How could one small helical protein satisfy a surface that mixes acids, bases and exposed hydrophobic side chains across strands, loops and helices? That was the problem posed by this site on pyridoxine/pyridoxamine 5'-phosphate oxidase.

The target sequence was: MSMSPLRNEYTKATLDETDLDPDPIRQFQRWFDAALAAKVDEPNAMALATATLEGVPSVRIVLLKGIDPRGFTFHTCYDGRKGRELDANPHAAFVLFWPALERQVRIEGRVERVTGEESDAYFQSRPLESQLGAWASPQSEVVPSRTTFEDRMEEYRTRYADGQSIPRPPNWGGYRVLPHTLEFWQGRPSRLHDRVRYQRDATGLWKMERLAP

The starting minibinder, 73 residues long, was: VEELVREYFAEARRSGGIEGYRLLRQLARELREAGETFAAVFLEQMMDNQDDIDESIEEQLLAFLREGEEASQ

Predicted structure:
Amino acid sequence: MSMSPLRNEYTKATLDETDLDPDPIRQFQRWFDAALAAKVDEPNAMALATATLEGVPSVRIVLLKGIDPRGFTFHTCYDGRKGRELDANPHAAFVLFWPALERQVRIEGRVERVTGEESDAYFQSRPLESQLGAWASPQSEVVPSRTTFEDRMEEYRTRYADGQSIPRPPNWGGYRVLPHTLEFWQGRPSRLHDRVRYQRDATGLWKMERLAP
Amino acid sequence: VEELVREYFAEARRSGGIEGYRLLRQLARELREAGETFAAVFLEQMMDNQDDIDESIEEQLLAFLREGEEASQ
Repeated sequence: MSMSPLRNEYTKATLDETDLDPDPIRQFQRWFDAALAAKVDEPNAMALATATLEGVPSVRIVLLKGIDPRGFTFHTCYDGRKGRELDANPHAAFVLFWPALERQVRIEGRVERVTGEESDAYFQSRPLESQLGAWASPQSEVVPSRTTFEDRMEEYRTRYADGQSIPRPPNWGGYRVLPHTLEFWQGRPSRLHDRVRYQRDATGLWKMERLAP
Repeated sequence: VEELVREYFAEARRSGGIEGYRLLRQLARELREAGETFAAVFLEQMMDNQDDIDESIEEQLLAFLREGEEASQ
């Protein structure tokens, strides 16, 4: 059996449409799992765009740390530029790019802080050195000398040595992007790219559309 | 180790964007492998919290490494 008949129907309409999950967050998870299987380095790195209420944009790279039915989570200092912009103007856009797979995902949504309990749980799941480091160099302080940094890490290590949880710094925590628009982009060897957009309607249901390349 | 830091930052500046960021995450892993845990933790904290990882972060990281070898006061 030749590949042409099977591929013709499947690759054109059916693969792009019928193989996609109607839930774009689950579809994102599938692509993320594929990036992991392909050993893409730091596949959770994403360019995050924020803006002031006046519309002055800024962008930086952050790490995606959570994916669940409510949306996409990352963690940072609330007091930095992205934190101030999101708290004042709770909208974000971000993009992930996996060059080895020729895949891109663009996401837009509203932003909220996760709960303090959720931020605590994530902080305490981090490696011990990361928890200690957060206290050794608090975001809002002048960068310490190496000696000060090391001494603070050792102080906190000793203080919590008996199995006590290290508390989360109160100015650090999570944001959740609640998506309303996602675009999945698949490059092809011939540069005939596939683009599928999901948009959430007023009732919360997702509409899927194939876009022109 | 200092030369490794300089090479990674130079490559990260040439690559830019997400790929430059990935290189600096790889640098943090290599610093740990070389036994420079405090430097790696410092770099990771800056990358998690700062909007920009620029020459000032590179200079601070190099200062951390020189201070750890004690000779650079």

Every structure and outcome here was computed from a modelled interface, and none was measured. Each round edited the running best binder, and edits were kept only when they improved on it.

We began with G17W+Y21L+R22L in the binder's second helix. G17 grazed target I61, Y21 lay against target I61 and L63, and R22 hydrogen-bonded to the backbone of target D41, E42 and F97. Following these edits, the complex showed greatly impaired predicted binding. W17 reached target V59 and I61, but L21 lost target L63, and L22 could not make the arginine's hydrogen bonds. Those losses may have outweighed the added bulk, though no single edit could be blamed.

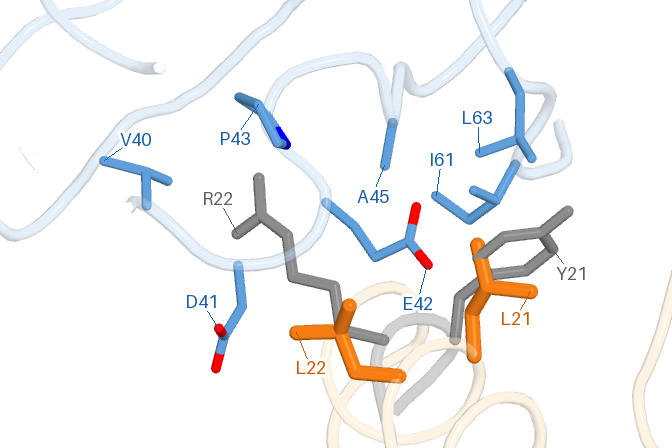
R22L and Y21L are shown near target D41, E42, I61 and L63, with old side chains gray, new ones orange and target residues blue. Only one of the repeated predictions is pictured each time, with dashes for its possible hydrogen bonds; a bond that most other predictions lack is treated as absent in the text.

Next came E58A, at a fourth-helix position with no lasting target contact. With E58A installed, the design was predicted to be a roughly equivalent binder. The alanine also stayed clear of the target, which probably explained the indifference, and the edit was set aside.

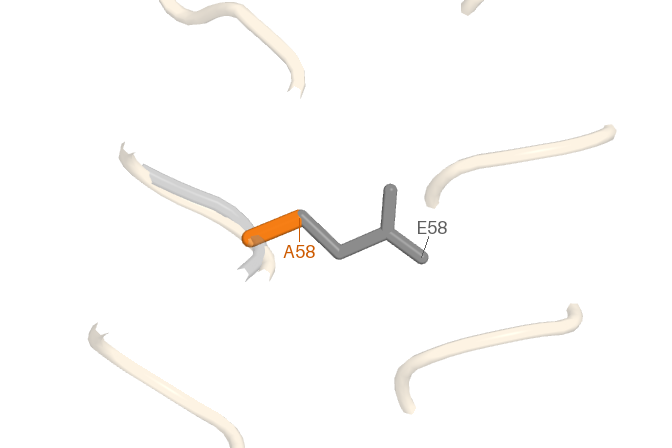
E58A is shown, with no target residue near enough to draw.

Round three tried R29N+Q45A. R29, in the second helix, formed salt bridges with target D41 and E42, while Q45, in the third, touched target G133 and hydrogen-bonded to the backbone of target S130. The binder bearing this pair was predicted to engage the target less tightly than the running best. N29 lost contact, and A45 only brushed target G133 and S137. Both shorter side chains gave up polar interactions, and either could have mattered.

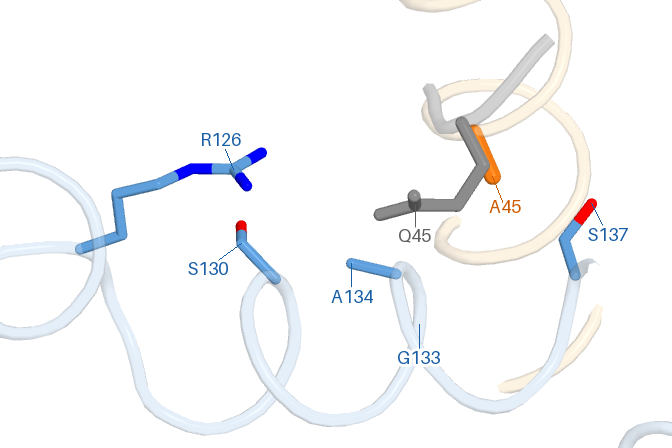
Q45A is shown near target S130, G133, A134 and S137.

Round four was R29G+F42L+N49M. R29 again started out paired with the target's acidic loop. In the third helix, F42 rested on target V143 and F149, and N49 hydrogen-bonded with target C77 and K82. Following the edits, modelled binding was impaired. G29 made no steady contact, L42 kept only target V143, and M49 traded hydrogen bonds for packing against target C77, Q139 and W172. Losing R29 was a plausible cost shared with the previous round, though it was never tested alone.

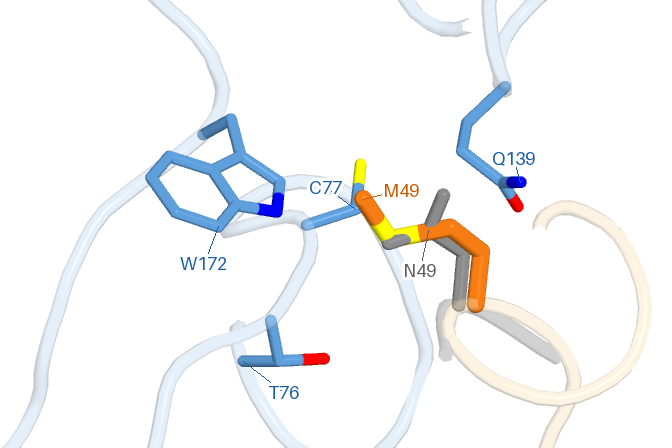
N49M is shown among target T76, C77, Q139 and W172.

Round five combined F38Y+D48E+E58A. In the third helix, F38 lay against target F149, E150 and M153, and D48 paired with target R126; E58 was away from the interface. With these installed, the design was predicted to be a superior binder and became the running best. The new hydroxyl of Y38 hydrogen-bonded to target E154, while the longer E48 kept its salt bridge and hydrogen-bonded to target W172. Since E58A alone had made little difference, the gain probably came from one or both of these extensions in polar reach.

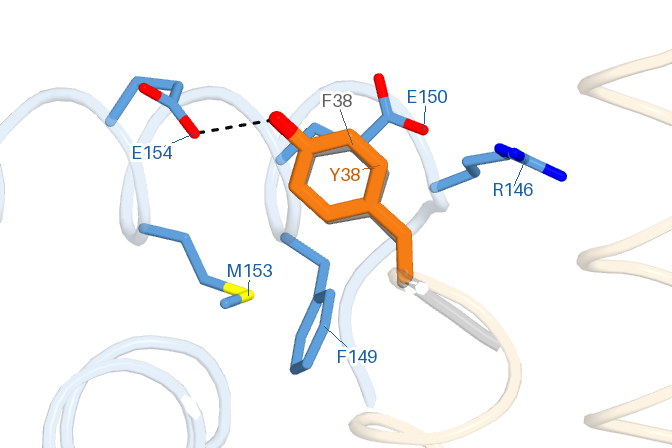
F38Y is shown beside target F149, E150, M153 and E154.

On that design came I18V+R22G+Y38R. I18, in the second helix, touched target M46 and A47, R22 held the backbone of the target's acidic loop, and Y38 bonded to target E154. The resulting binder was expected to engage less tightly than the running best. V18 shifted to target A45, and G22 scarcely reached the loop. R38 paired with target E129 but sat near target R157, so repulsion may have compounded the lost hydrogen bonds.

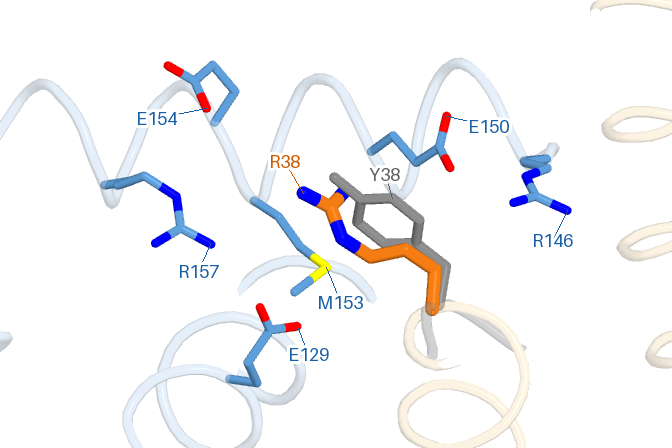
Y38R is shown with target E129, M153, E154 and R157.

Round seven made Y8I, in the first helix, where the tyrosine had no persistent target contact. Following Y8I, predicted binding was impaired. I8 made no contact either, yet binder R32 lost its salt bridge to target E129, and binder E67 its bond to the backbone of target T147. Local contacts did not explain this; perhaps the tyrosine helped position the binder's helices.

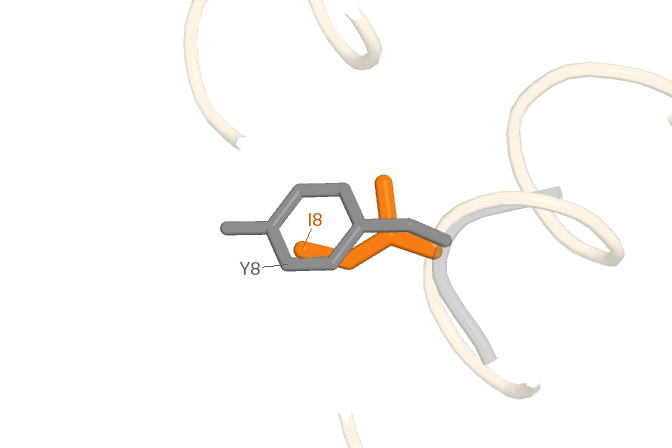
Y8I is shown, with no target residue close enough to appear.

Then came F42M+M46Y in the third helix. Binder F42 and M46 both touched target V143, and F42 also met target F149. With the pair installed, the design was modelled as an about equivalent binder and was not kept. M42 only skimmed that patch and Y46 left it, while binder Y38 picked up target F149 and exchanged its hydrogen bond from target E154 to R157. That rearrangement may have compensated.

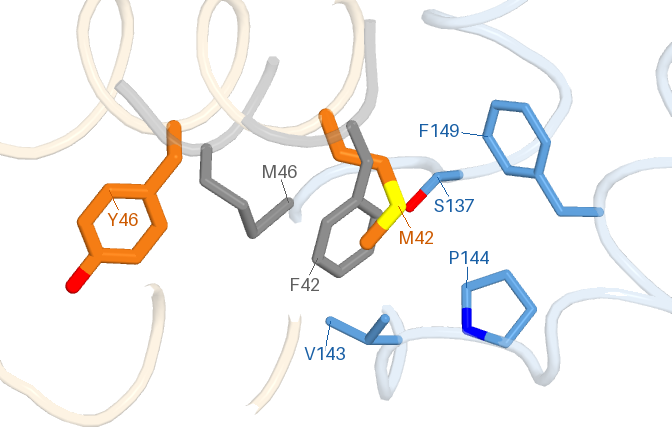
F42M and M46Y are shown near target V143, P144 and F149.

Round nine tried Q45F, where the glutamine nestled against target G133 and A134. The binder bearing Q45F was predicted to hold the target less tightly than the running best. The ring met target A134 and S137, and nearby binder N49 lost its hydrogen bonds with target S137 and Q139, although other contacts formed. Together with the earlier alanine, this suggested a spot suited to a slender polar side chain that can approach the target's backbone.

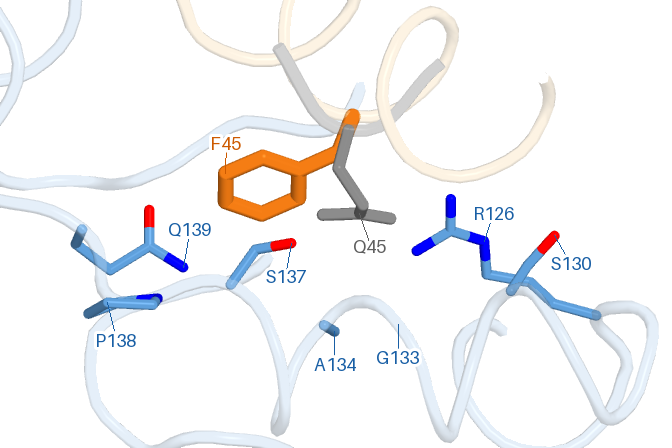
Q45F is shown beside target G133, A134, S137 and Q139.

Round ten made A34N, at a second-helix position that did not engage the target. Following A34N, computed binding was essentially unchanged. The asparagine found no partner and no other contacts shifted, which likely accounted for the result. The running best stood.

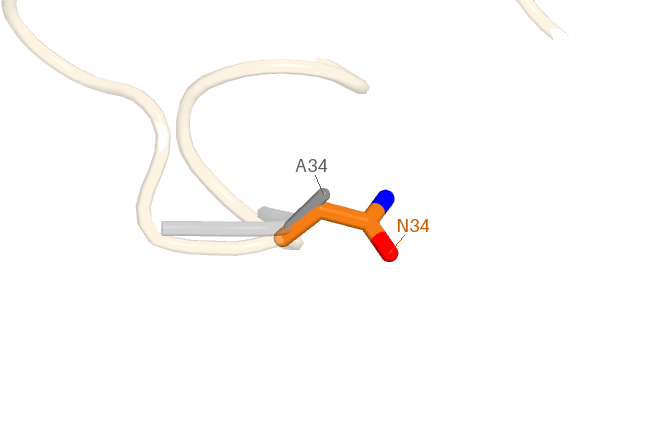
A34N is shown, with no target residue within drawing range.

Next was V41A, in the third helix, where valine fitted against target E129, F149 and M153. With V41A installed, the design was predicted to be an inferior binder. Alanine still reached target F149 and M153 but lost E129, and binder E36 and F64 lost polar links to target R146. The branched valine probably filled space that helped seat this part of the binder.

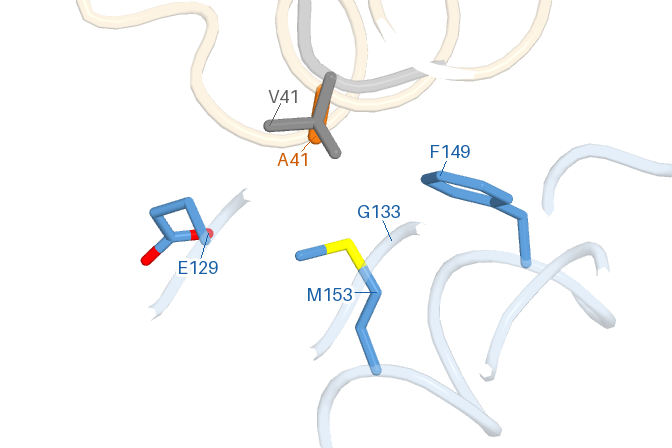
V41A is shown among target E129, G133, F149 and M153.

Round twelve tried Q60E, in the fourth helix, where glutamine leaned on target V143. The binder bearing Q60E was expected to engage about as tightly as the running best, which stayed in place. Glutamate kept the same contact, suggesting that shape mattered more here than charge.

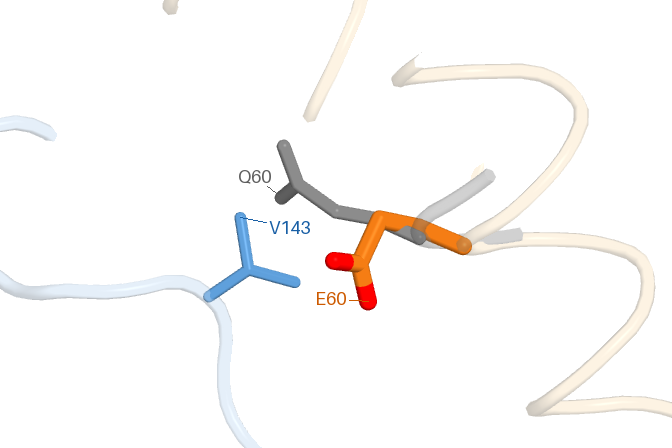
Q60E is shown next to target V143.

Round thirteen was I18Y+R25W, both in the second helix. I18 touched target M46 and A47, and R25 formed a salt bridge with target E42. Following these edits, the complex showed impaired predicted binding. Y18 spread across target A45, M46, I61 and F97 and hydrogen-bonded to the backbone of target A47 and V95. W25 lay against target E42 and L63 without a salt bridge, and binder R22 and R29 lost part of their hold on the acidic loop. The added packing apparently did not repay that disruption.

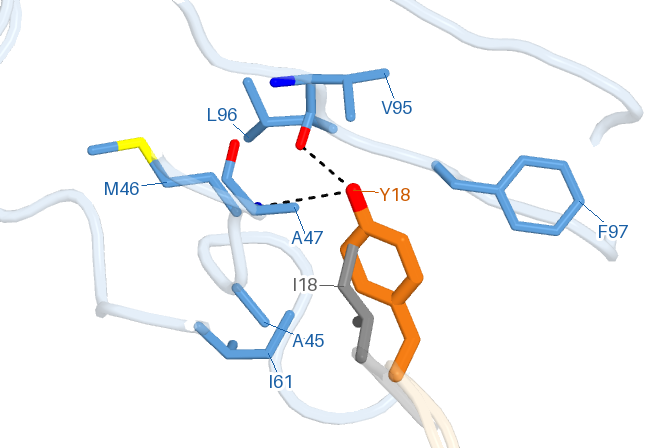
I18Y is shown with target A45, M46, A47, I61, V95 and F97.

In the same helix came G17A+Q26R. G17 only just reached target I61, as Q26 did target D41. With both installed, the design was predicted to be a superior binder and became the running best. The methyl of A17 settled against target I61, and R26 formed a salt bridge with target D41. Alanine also generally favors helices more than glycine does. Modest packing, helix stability or charge pairing could each have helped, and the edits were not separated.

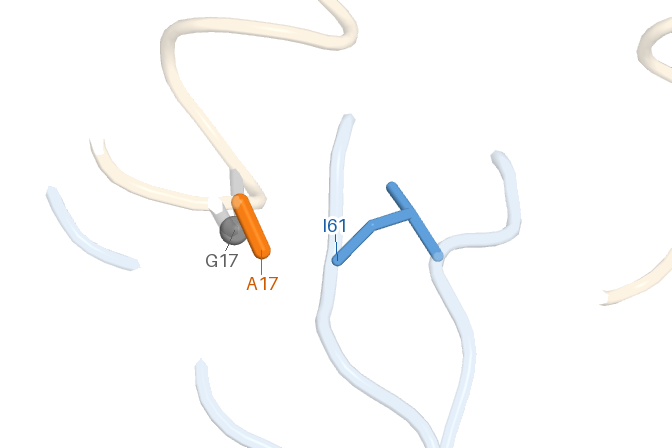
G17A is shown beside target I61.

Round fifteen made E36D, in the loop between the second and third helices, where glutamate paired with target R146. The binder bearing E36D was predicted to engage more tightly than the running best, and replaced it. Aspartate kept the salt bridge, and neighboring binder T37 now touched target E129. The shorter side chain may have let the loop sit closer to the target.

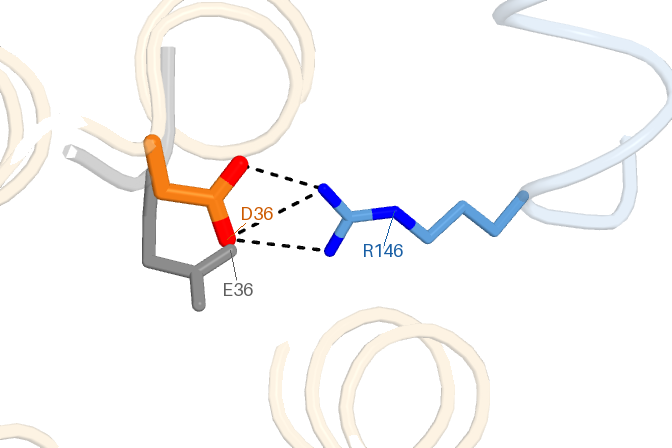
E36D is shown with target R146.

Round sixteen tried R26Y+Y38D+E48Q. R26 paired with target D41, Y38 contacted target E150, M153 and E154, and E48 paired with target R126. Following these edits, modelled binding was severely impaired. Y26 hydrogen-bonded to target D41 without the charge pairing, Q48 hardly engaged target R126, and D38 put an acid beside target E150. Lost attraction and new repulsion probably acted together.

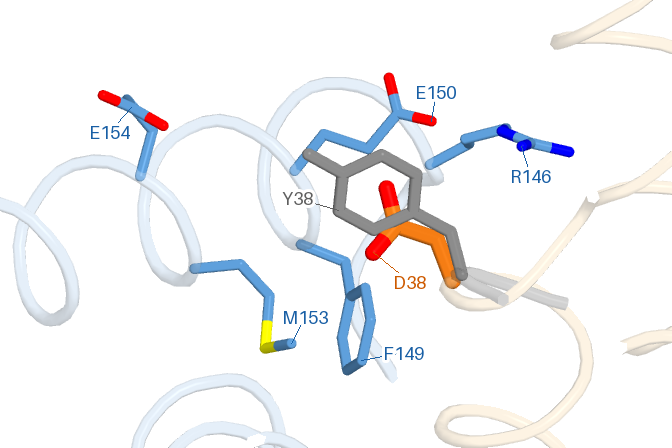
Y38D is shown near target R146, E150, M153 and E154.

Then came Y21L+D51W+E67D. Y21 covered target I61 and L63, loop residue D51 formed salt bridges with target R60 and K82, and E67, in the fourth helix, hydrogen-bonded to target R146 and T147. With these installed, the design was predicted to be a far inferior binder. L21 moved to target E42, W51 lay across target R60, I61 and L63 without salt bridges, and D67 lost the hydrogen bonds. Several anchors seemed to give way at once, and their shares could not be separated.

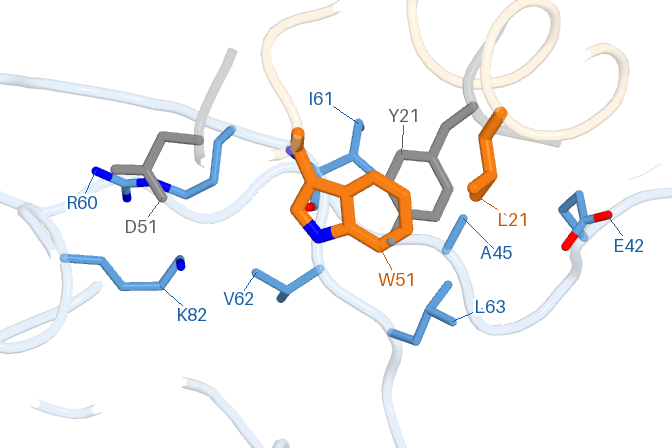
D51W and Y21L are shown with target E42, R60, I61, L63 and K82.

Round eighteen was R25Y+T37Y+Y38E. R25 paired with target E42 and touched L63, though it sat near the like-charged target K65. T37 met target E129, and Y38 bonded to target E154. The binder bearing these edits was expected to engage less tightly than the running best. Y25 kept the packing but lost the salt bridge, Y37 lost contact, and E38 approached target E150. As with aspartate, an acid at position 38 probably clashed with the target's acids, though other edits again came with it.

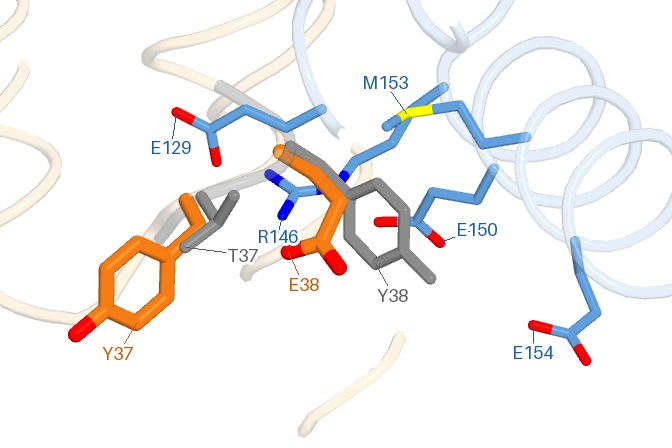
Y38E and T37Y are shown near target E129, E150, M153 and E154.

The overall best was therefore the design from round fifteen, carrying G17A+Q26R+E36D+F38Y+D48E+E58A. It was predicted to bind far better than the start, and its interface was modelled with confidence.

Its sequence was: VEELVREYFAEARRSGAIEGYRLLRRLARELREAGDTYAAVFLEQMMENQDDIDESIAEQLLAFLREGEEASQ

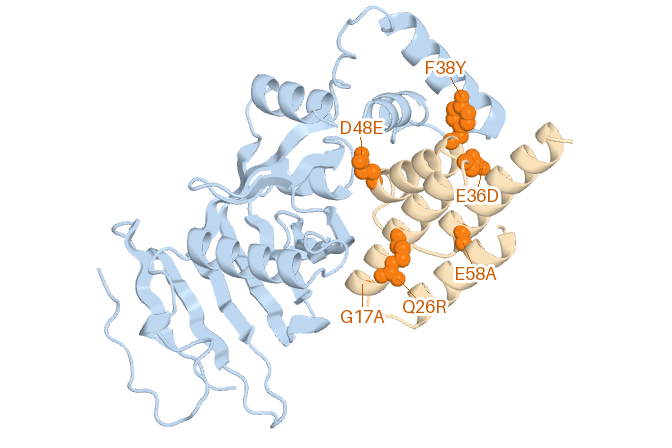
The final complex is shown with the target pale blue, the binder pale orange and the side chains that differ from the start as orange spheres.

So what did this target want? The predictions favored matching charge patch by patch. Binder arginines at 22, 25, 26 and 29 faced target D41 and E42, with R22 holding the backbone, while binder acids met the target's bases: D36 with R146, E48 with R126, and D51 with R60 and K82. At position 36 the shorter acid was preferred, the only gain traced to a single edit.

Between these anchors, the favored design placed a small A17 and an aromatic Y21 against target I61, and hydrophobic V41, F42 and F64 around target F149. It kept binder Q45, N49 and E67 for hydrogen bonds to the target's backbone, and Y38 to combine packing with a bond to target E154. Binder positions 34, 58 and 60 tolerated the edits tried, as did 42 and 46 when changed together.

On single edits, the predictions argued against shrinking binder V41, putting phenylalanine at 45, or replacing Y8 with isoleucine despite its lack of target contact. Less directly, they argued against leucine at 21, either charge at 38, and giving up salt bridges for aromatic bulk.